# Mutating a nanobody against an ABM domain protein

The surface this nanobody covers is mostly helical, with a few strand and loop residues alongside, and mixes aromatic side chains with polar and charged ones. It belongs to an ABM domain-containing protein from Bacillales.

Target sequence: MFVKVYQYHIQKNKVDEYLAIQEKASEIYGRHLDFHTMYLNSKDDATKWIEISRYKDENEYQKSMDMINQQEEIQELFKAFQSLLVTDKSEISEEDFIEKKEKYTF

Starting nanobody: EVQLVESGGGLVQAGGSLRLFCAASGFTVSTSNIAWLRQAPGKRREWVALIWVNGKTSYADSVKDRFTISRDNAKNTVSLQMNSLKPEDTAIYFCARIRGLYFSLWGQGTQVTVSS

The two are predicted to dock like this:
Amino acid sequence: MFVKVYQYHIQKNKVDEYLAIQEKASEIYGRHLDFHTMYLNSKDDATKWIEISRYKDENEYQKSMDMINQQEEIQELFKAFQSLLVTDKSEISEEDFIEKKEKYTF
Amino acid sequence: EVQLVESGGGLVQAGGSLRLFCAASGFTVSTSNIAWLRQAPGKRREWVALIWVNGKTSYADSVKDRFTISRDNAKNTVSLQMNSLKPEDTAIYFCARIRGLYFSLWGQGTQVTVSS
Repeated sequence: MFVKVYQYHIQKNKVDEYLAIQEKASEIYGRHLDFHTMYLNSKDDATKWIEISRYKDENEYQKSMDMINQQEEIQELFKAFQSLLVTDKSEISEEDFIEKKEKYTF
Repeated sequence: EVQLVESGGGLVQAGGSLRLFCAASGFTVSTSNIAWLRQAPGKRREWVALIWVNGKTSYADSVKDRFTISRDNAKNTVSLQMNSLKPEDTAIYFCARIRGLYFSLWGQGTQVTVSS
């Protein structure tokens, strides 16, 4: 699995808007990709979020993103998302991982 | 190697003009969403101009009608024409690629200084 991890800070009063943007973005992504995403809010900092997305194949991800980025819908969602960031914490961290092992205990 | 390199920064008097260039390597600007951002001293980095794959452009209110973003597919560059420059336009200017909802690839930045 190819894994992308994002960290960002969302204004505390904008969580509903943030989740609505991510739902719309997931619909657009889902036309081109199979993925699993978790959106995590920090217990210690209500503005801090971690987004963890798992994809089957990195090459298919890159090709699909080229198609997704051409869609006008994503352009409006980009601007909307950027407006929700905490002003003095508007930088987003990104790191890529390769999932080596997954274990369940159910 | 995937890279963005800014150029064209410098010192200019208020009311003057300057053109910045963003050269891409390892990918094509014709299929990419590209932004210009700036960071003034003691301020956060803010986007000022966006150019989308479909050719649409967006501008921050502070630069609207003074700045023009354009793409040159033959040279694989994006440029920012800056007219009627003001001292408050003094900043480091960065170009960046947009992927999905995020800025994902950054240049090193180029300094623009507007003197009164």

Numbering runs sequentially along each chain, without an antibody scheme. All structures and outcomes here are computed, and none has been checked by experiment. Each round mutates the working design, the best nanobody so far, and is compared with it.

## Round 1: Y102I/F103P

What happens when two CDR3 aromatics become isoleucine and proline?

Prediction: Affinity is much lower, so the starting nanobody stays. Binder Y102 sits among target Y6, Y8, F81 and I92 and hydrogen-bonds to Q22 and E51. Isoleucine loses Y8 and both bonds, while proline at 103 keeps target F78 but loses Q82. New backbone hydrogen bonds elsewhere apparently cannot replace the two rings.

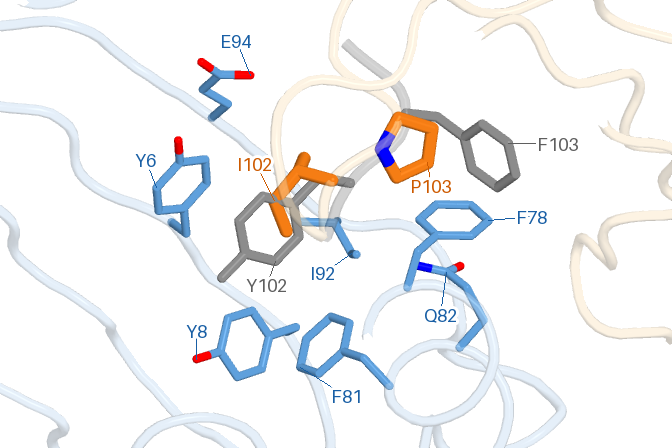
Y102I/F103P near target Y6, Y8, F78 and F81, with old side chains gray, new ones orange and target residues blue. Only one of the repeated predictions is pictured each time, with dashes for its possible hydrogen bonds; only those that persist from model to model count as bonds in the text.

## Round 2: W52Y/L101F

How does a smaller ring in CDR2 combine with a new ring in CDR3?

Prediction: The pair gives much lower affinity and is dropped. Binder W52 originally lies against target Q75 and F78, and binder L101 against A25, L77 and F81. The variant has no reliable placement, so crowding by the phenylalanine is only a possibility.

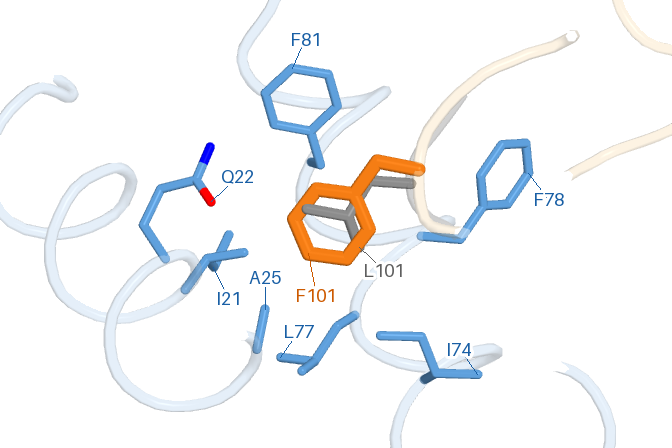
L101F with target A25, L77, F78 and F81.

## Round 3: W52V/V53I

What follows from shrinking one CDR2 residue and enlarging its neighbour?

Prediction: Affinity falls far below that of the working design, which is retained. Binder I53 adds target N69 to its Q70 contact, but V52 reaches only Q75, losing F78. Contacts with target K79 and Q82 also disappear elsewhere. Valine probably cannot cover the span of tryptophan's broad ring.

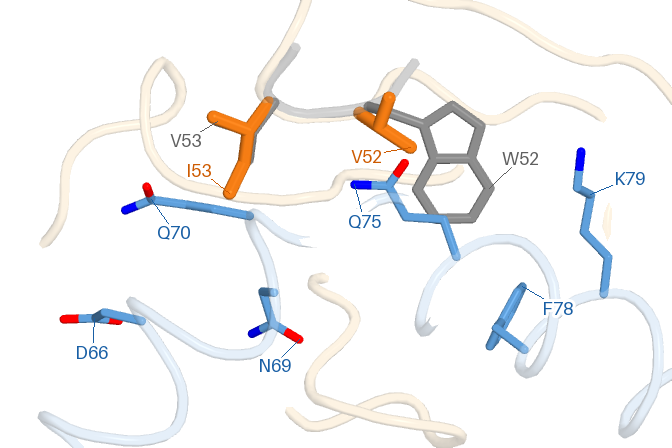
W52V/V53I beside target N69, Q70, Q75 and F78.

## Round 4: R99N/Y102F

What is the effect of removing a charge and a hydroxyl from CDR3?

Prediction: Affinity is higher, and both mutations enter the working design. Binder R99 gives up a hydrogen bond to target Q62 and a salt bridge with D66; the shorter asparagine bonds to Y61 and N69 instead. Binder F102 loses tyrosine's hydrogen bonds but keeps all four packing partners, suggesting that the ring matters more than the hydroxyl. Either mutation could supply the gain.

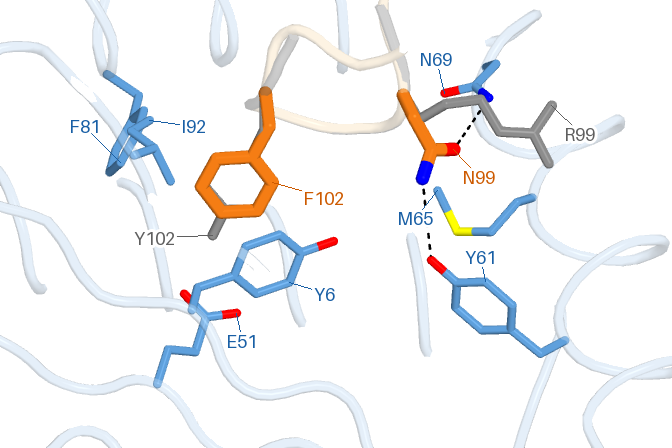
R99N/Y102F among target Y6, Y61, N69 and F81.

## Round 5: K56S/N99R

What if a positive charge leaves CDR2 as another returns to CDR3?

Prediction: Affinity is about the same, and the working design stands. Binder position 56 trades a salt bridge with target E72 for a hydrogen bond to Q75, while binder N54 picks up E72. Binder R99 exchanges target Y61 and N69 for Q62, M65 and D66. These polar arrangements may be roughly equivalent, or their effects may cancel.

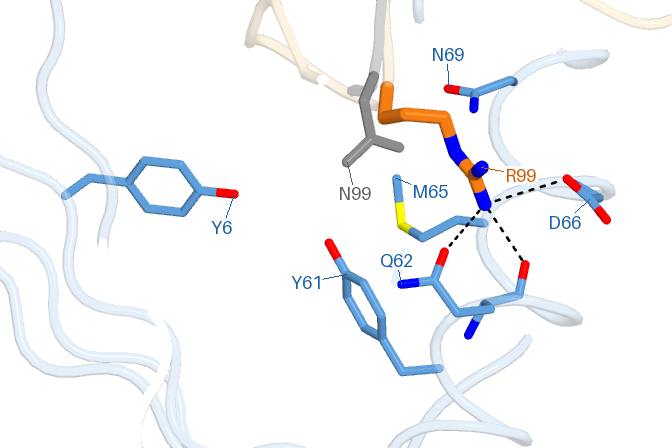
N99R near target Y61, Q62, D66 and N69.

## Round 6: V53I/G100S

How does the nanobody respond to a small enlargement in each of CDR2 and CDR3?

Prediction: This pair has higher affinity and becomes the working design. Binder I53 touches target N69 as well as Q70. Binder S100 preserves glycine's backbone hydrogen bond to N69 and adds both packing and a hydrogen bond with target Y29. Each seems to fill unused space, though their contributions cannot be separated.

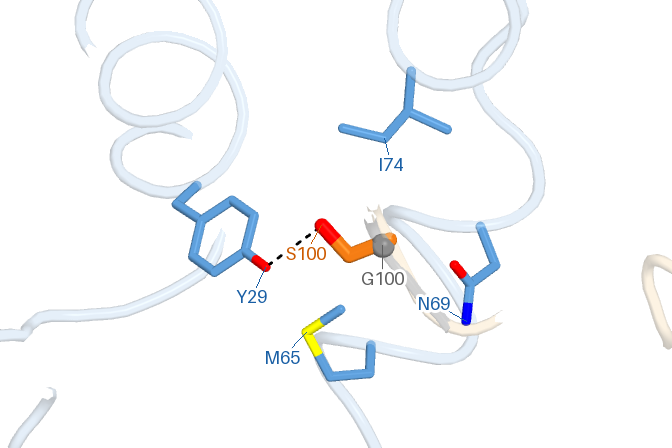
G100S with target Y29, M65, N69 and I74.

## Round 7: F102S/S104G

What comes of trimming two CDR3 side chains?

Prediction: Lower affinity results, and neither mutation is kept. Serine at binder position 102 retains only target I92, abandoning the aromatic cluster of Y6, Y8 and F81. Binder S104 only grazes target E94, so the missing ring is the likelier cause, although glycine could also loosen the loop.

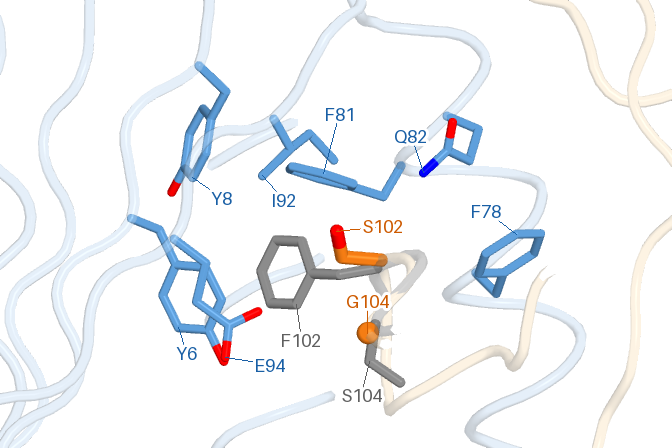
F102S/S104G near target Y6, Y8, F81, I92 and E94.

## Round 8: L50F/F103I

What happens when CDR2 gains a phenylalanine and CDR3 loses one?

Prediction: Affinity comes out lower, leaving the working design unchanged. Both new residues still touch target F78, but binder F50 lacks leucine's contact with K79, and binder I103 lacks phenylalanine's with Q82. Binder W52 also slips off F78. Thinner coverage of this helix plausibly explains the decline.

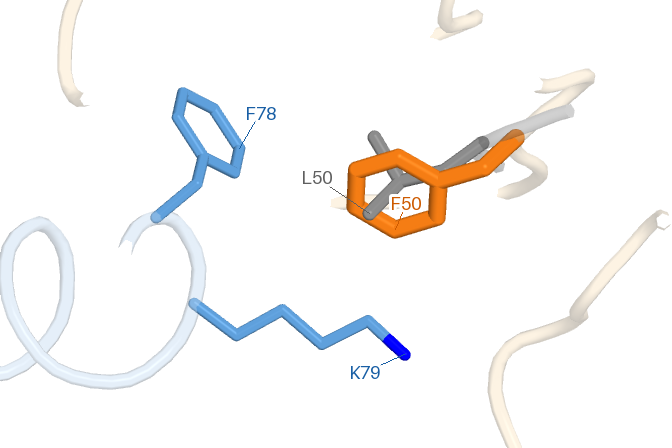
L50F beside target F78 and K79.

## Round 9: N99R/S100G

How do the original residues at these two CDR3 positions perform now?

Prediction: The double reversion has lower affinity and is set aside. Binder R99 again swaps target Y61 and N69 for Q62, M65 and D66, while G100 holds N69 through its backbone but loses Y29. Since N99R is part of an even trade in round 5, losing serine is the more likely cost.

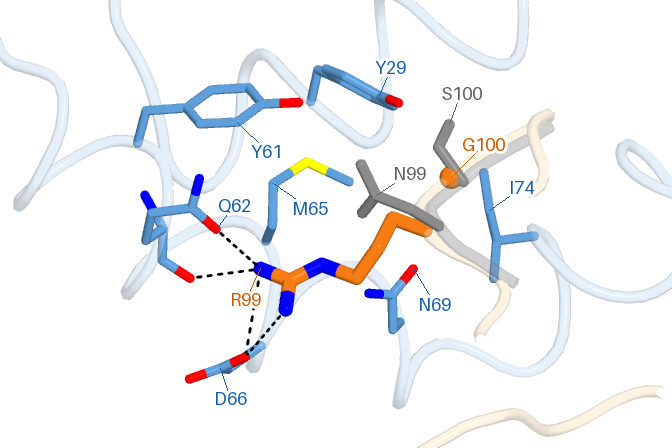
N99R/S100G among target Y29, Q62, D66 and N69.

## Round 10: I98M/F103N

What do a flexible side chain and a small amide bring to CDR3?

Prediction: Affinity is much lower, and the pair is discarded. In the working design, binder I98 and F103 both rest on target F78, with F103 also reaching Q82. No dependable pose emerges for the variant. Disturbing two hydrophobic partners of one ring is a reasonable, unconfirmed explanation.

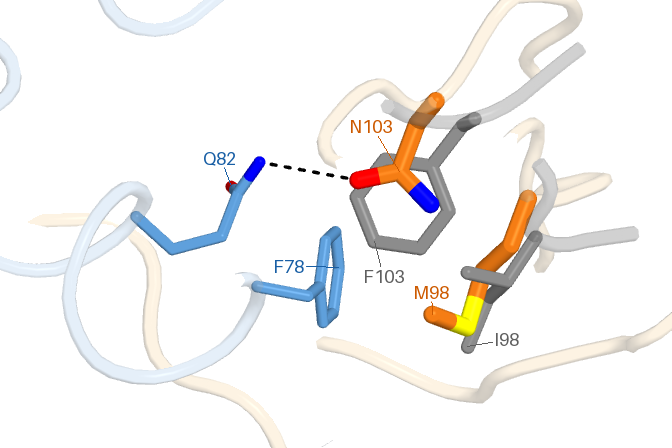
I98M/F103N with target F78 and Q82.

## Round 11: I98E/L101M

How do glutamate and methionine compare with two branched CDR3 residues?

Prediction: They give much lower affinity, so the working design carries on. There, binder L101 nestles against target I74, L77 and F81, and binder I98 against F78. Placing a charge against that phenyl ring could be costly, but the variant's position is too uncertain to assign blame.

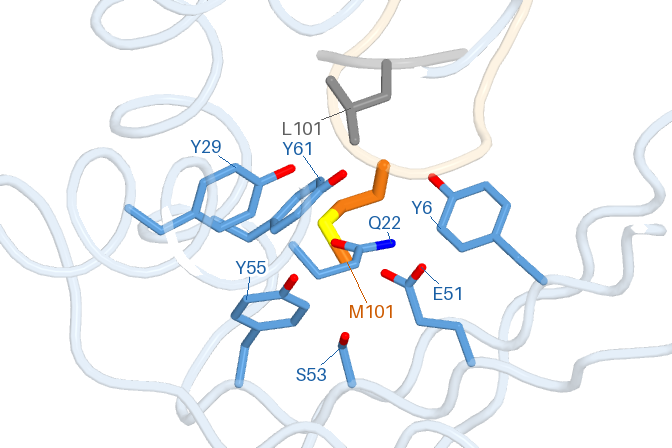
L101M, with the variant laid onto the earlier design's pose, near target Y6, Q22, Y29 and E51.

## Round 12: N99S/S100K

What if one polar CDR3 residue shortens while the next becomes long and charged?

Prediction: Affinity ends up far lower, and both mutations are rejected. Binder S99 loses the hydrogen bonds to target Y61 and N69. Binder K100 loses the bond to Y29 but gains M65 packing, a salt bridge with E51 and a hydrogen bond to Y55. Contacts alone do not explain so large a drop; stripping water from lysine's charge may contribute.

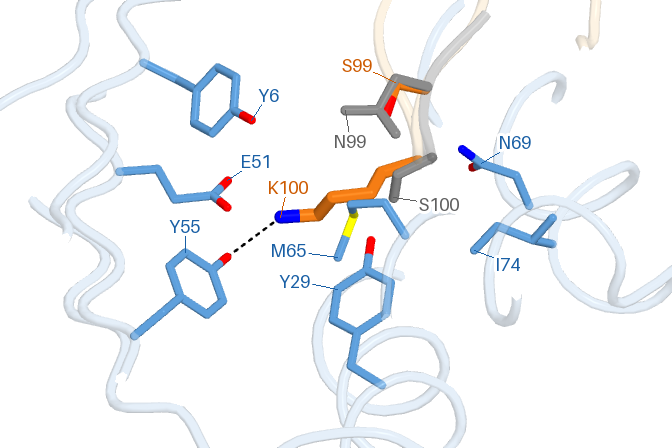
N99S/S100K near target Y29, E51, Y55 and N69.

## Round 13: L50F/F102Y

What does a ring in CDR2 do alongside a restored hydroxyl in CDR3?

Prediction: Affinity is lower, and nothing is carried forward. Binder F50 keeps both target F78 and K79 this time, but binder S58 loses its hydrogen bond to K79. Binder Y102 bonds to target E51 while losing Y8, perhaps because the hydroxyl shifts the ring. Either site could be responsible.

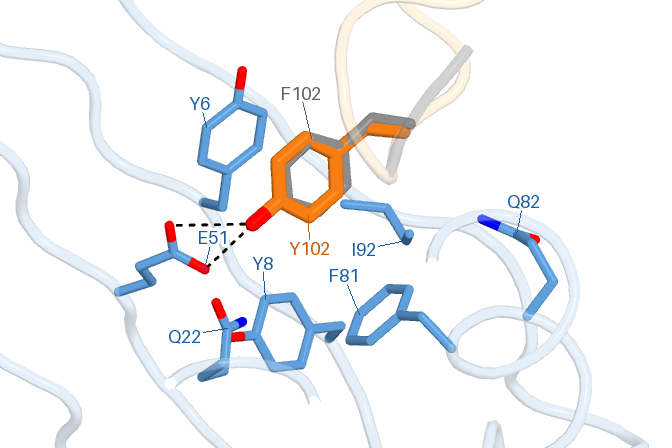
F102Y among target Y6, Y8, E51 and F81.

## Round 14: L50N/F102L

How does an amide in CDR2 pair with a leucine in CDR3?

Prediction: Much lower affinity leaves the working design in place. Binder N50 scarcely reaches target F78 and lets go of K79, as does binder S58. Binder L102 misses target Y8, just as isoleucine does in round 1. Both sites probably need more nonpolar surface than these residues offer.

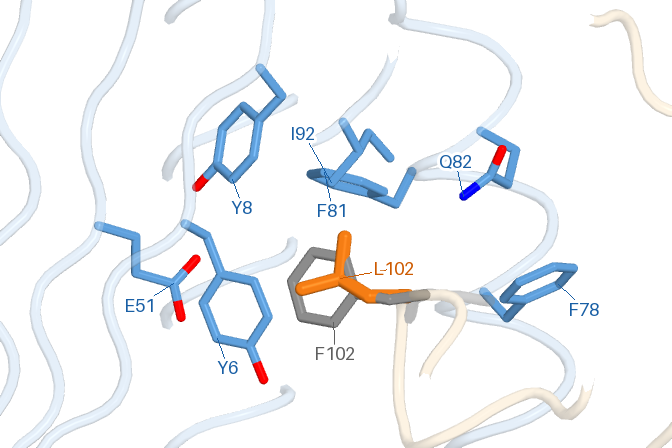
F102L with target Y6, Y8, F81 and I92.

## Round 15: S100G/S104E

What results when two CDR3 serines become glycine and glutamate?

Prediction: Affinity moves lower, so both serines stay. Binder E104 gains a salt bridge with target K4 and hydrogen bonds to Y6 and Y61, but approaches the like-charged E94. Binder G100 loses target Y29, and binder L101 loses I74. Those losses and the repulsion may outweigh the new bonds here and elsewhere.

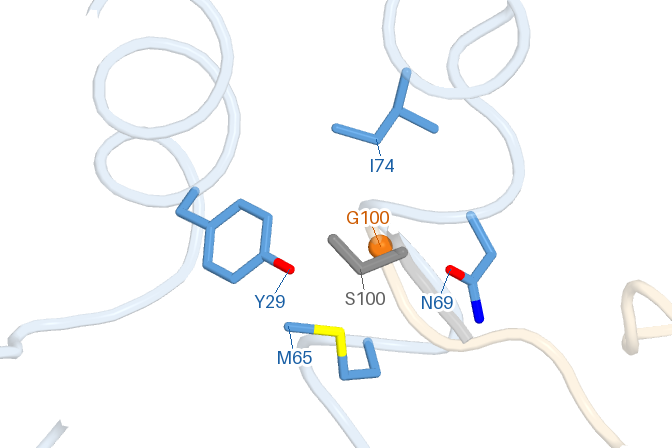
S100G beside target Y29, M65, N69 and I74.

## Round 16: L50Y/S58D

What is the effect of placing a tyrosine and an aspartate in CDR2?

Prediction: Affinity is higher, and the working design takes both mutations. Binder Y50 maintains packing on target F78 and K79. Binder D58 replaces serine's hydrogen bond to K79 with a salt bridge and packing, and binder W52 now touches K79 too. The lysine seems well served, with rings along its carbon chain and an acid at its charge. Both L50F pairs fare worse, so a ring alone may not suffice, but neither new mutation is tested separately.

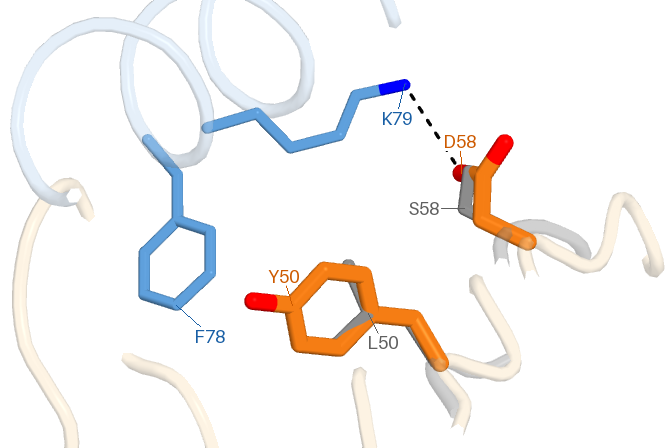
L50Y/S58D with target F78 and K79.

## Round 17: S100I/F103N

What if one CDR3 position turns hydrophobic and another turns polar?

Prediction: The exchange gives much lower affinity and is not adopted. Binder I100 adds packing on target M65 but cannot hydrogen-bond to Y29. Binder N103 still touches target F78 and bonds to Q82, yet offers little nonpolar surface. Binder W52 also loses F78, and binder D58 nears the like-charged target E76. The cost may be spread across these changes.

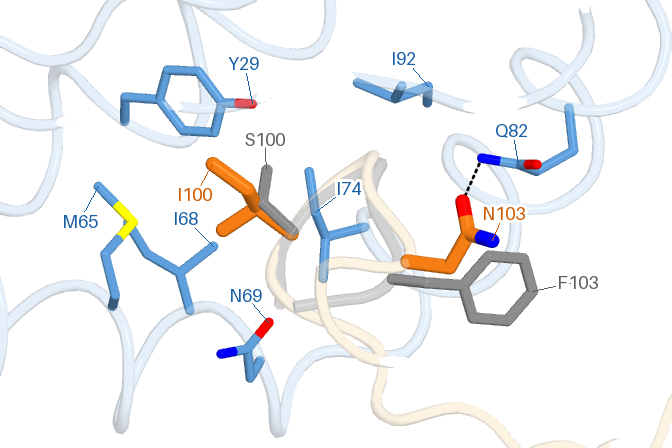
S100I/F103N near target Y29, M65, N69 and Q82.

## Round 18: N99A/S100N

What happens when the CDR3 asparagine moves one place along, leaving alanine behind?

Prediction: Affinity is far lower, and the working design is kept. Binder A99 cannot form the side-chain hydrogen bonds to target Y61 and N69. Binder N100 packs on target Y29 and M65 and keeps its backbone bond to N69, but makes no hydrogen bond to Y29. Polar groups here appear to need the right position and reach.

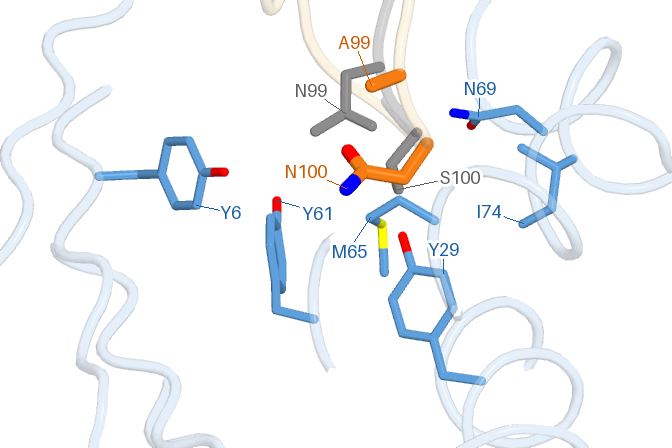
N99A/S100N among target Y29, Y61, M65 and N69.

## The resulting nanobody

The best design comes from round 16 and carries L50Y/V53I/S58D/R99N/G100S/Y102F. Its predicted affinity is much higher than the starting nanobody's, and its interface is modelled with confidence.

Final sequence: EVQLVESGGGLVQAGGSLRLFCAASGFTVSTSNIAWLRQAPGKRREWVAYIWINGKTDYADSVKDRFTISRDNAKNTVSLQMNSLKPEDTAIYFCARINSLFFSLWGQGTQVTVSS

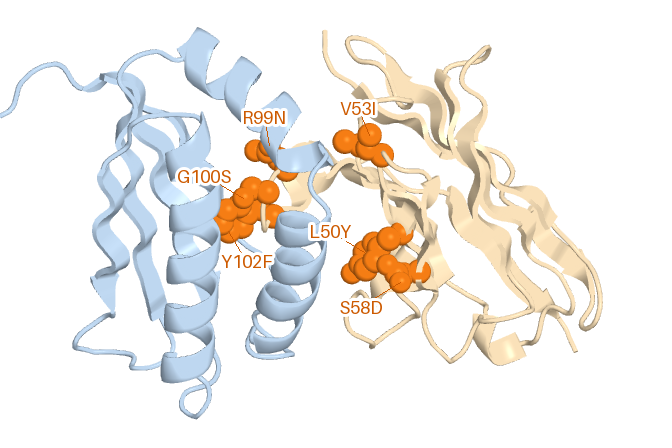
The whole final complex, with the target pale blue, the binder pale orange and side chains that differ from the start as orange spheres.

## What this target wants

The predictions favor broad hydrophobic coverage of target F78, supplied by binder Y50, W52, I98 and F103. They also favor leucine at binder position 101, against target I74, L77 and F81, and phenylalanine at 102, among target Y6, Y8, F81 and I92.

Around that core, they favor compact polar residues: binder S100 for target Y29, and binder N99 for target Y61 and N69, although arginine at 99 may do comparably. Binder I53 packs on target N69 and Q70, and an acid at binder position 58, together with Y50, complements target K79.

The predictions disfavor combinations that shrink the rings at binder positions 52, 102 or 103, put a small polar residue at 50 or a charge at 98, cut 99 down to serine or alanine, or replace S100. Extra salt bridges do not guarantee higher predicted affinity. Because every round changes two residues, these preferences remain inferences from pairs.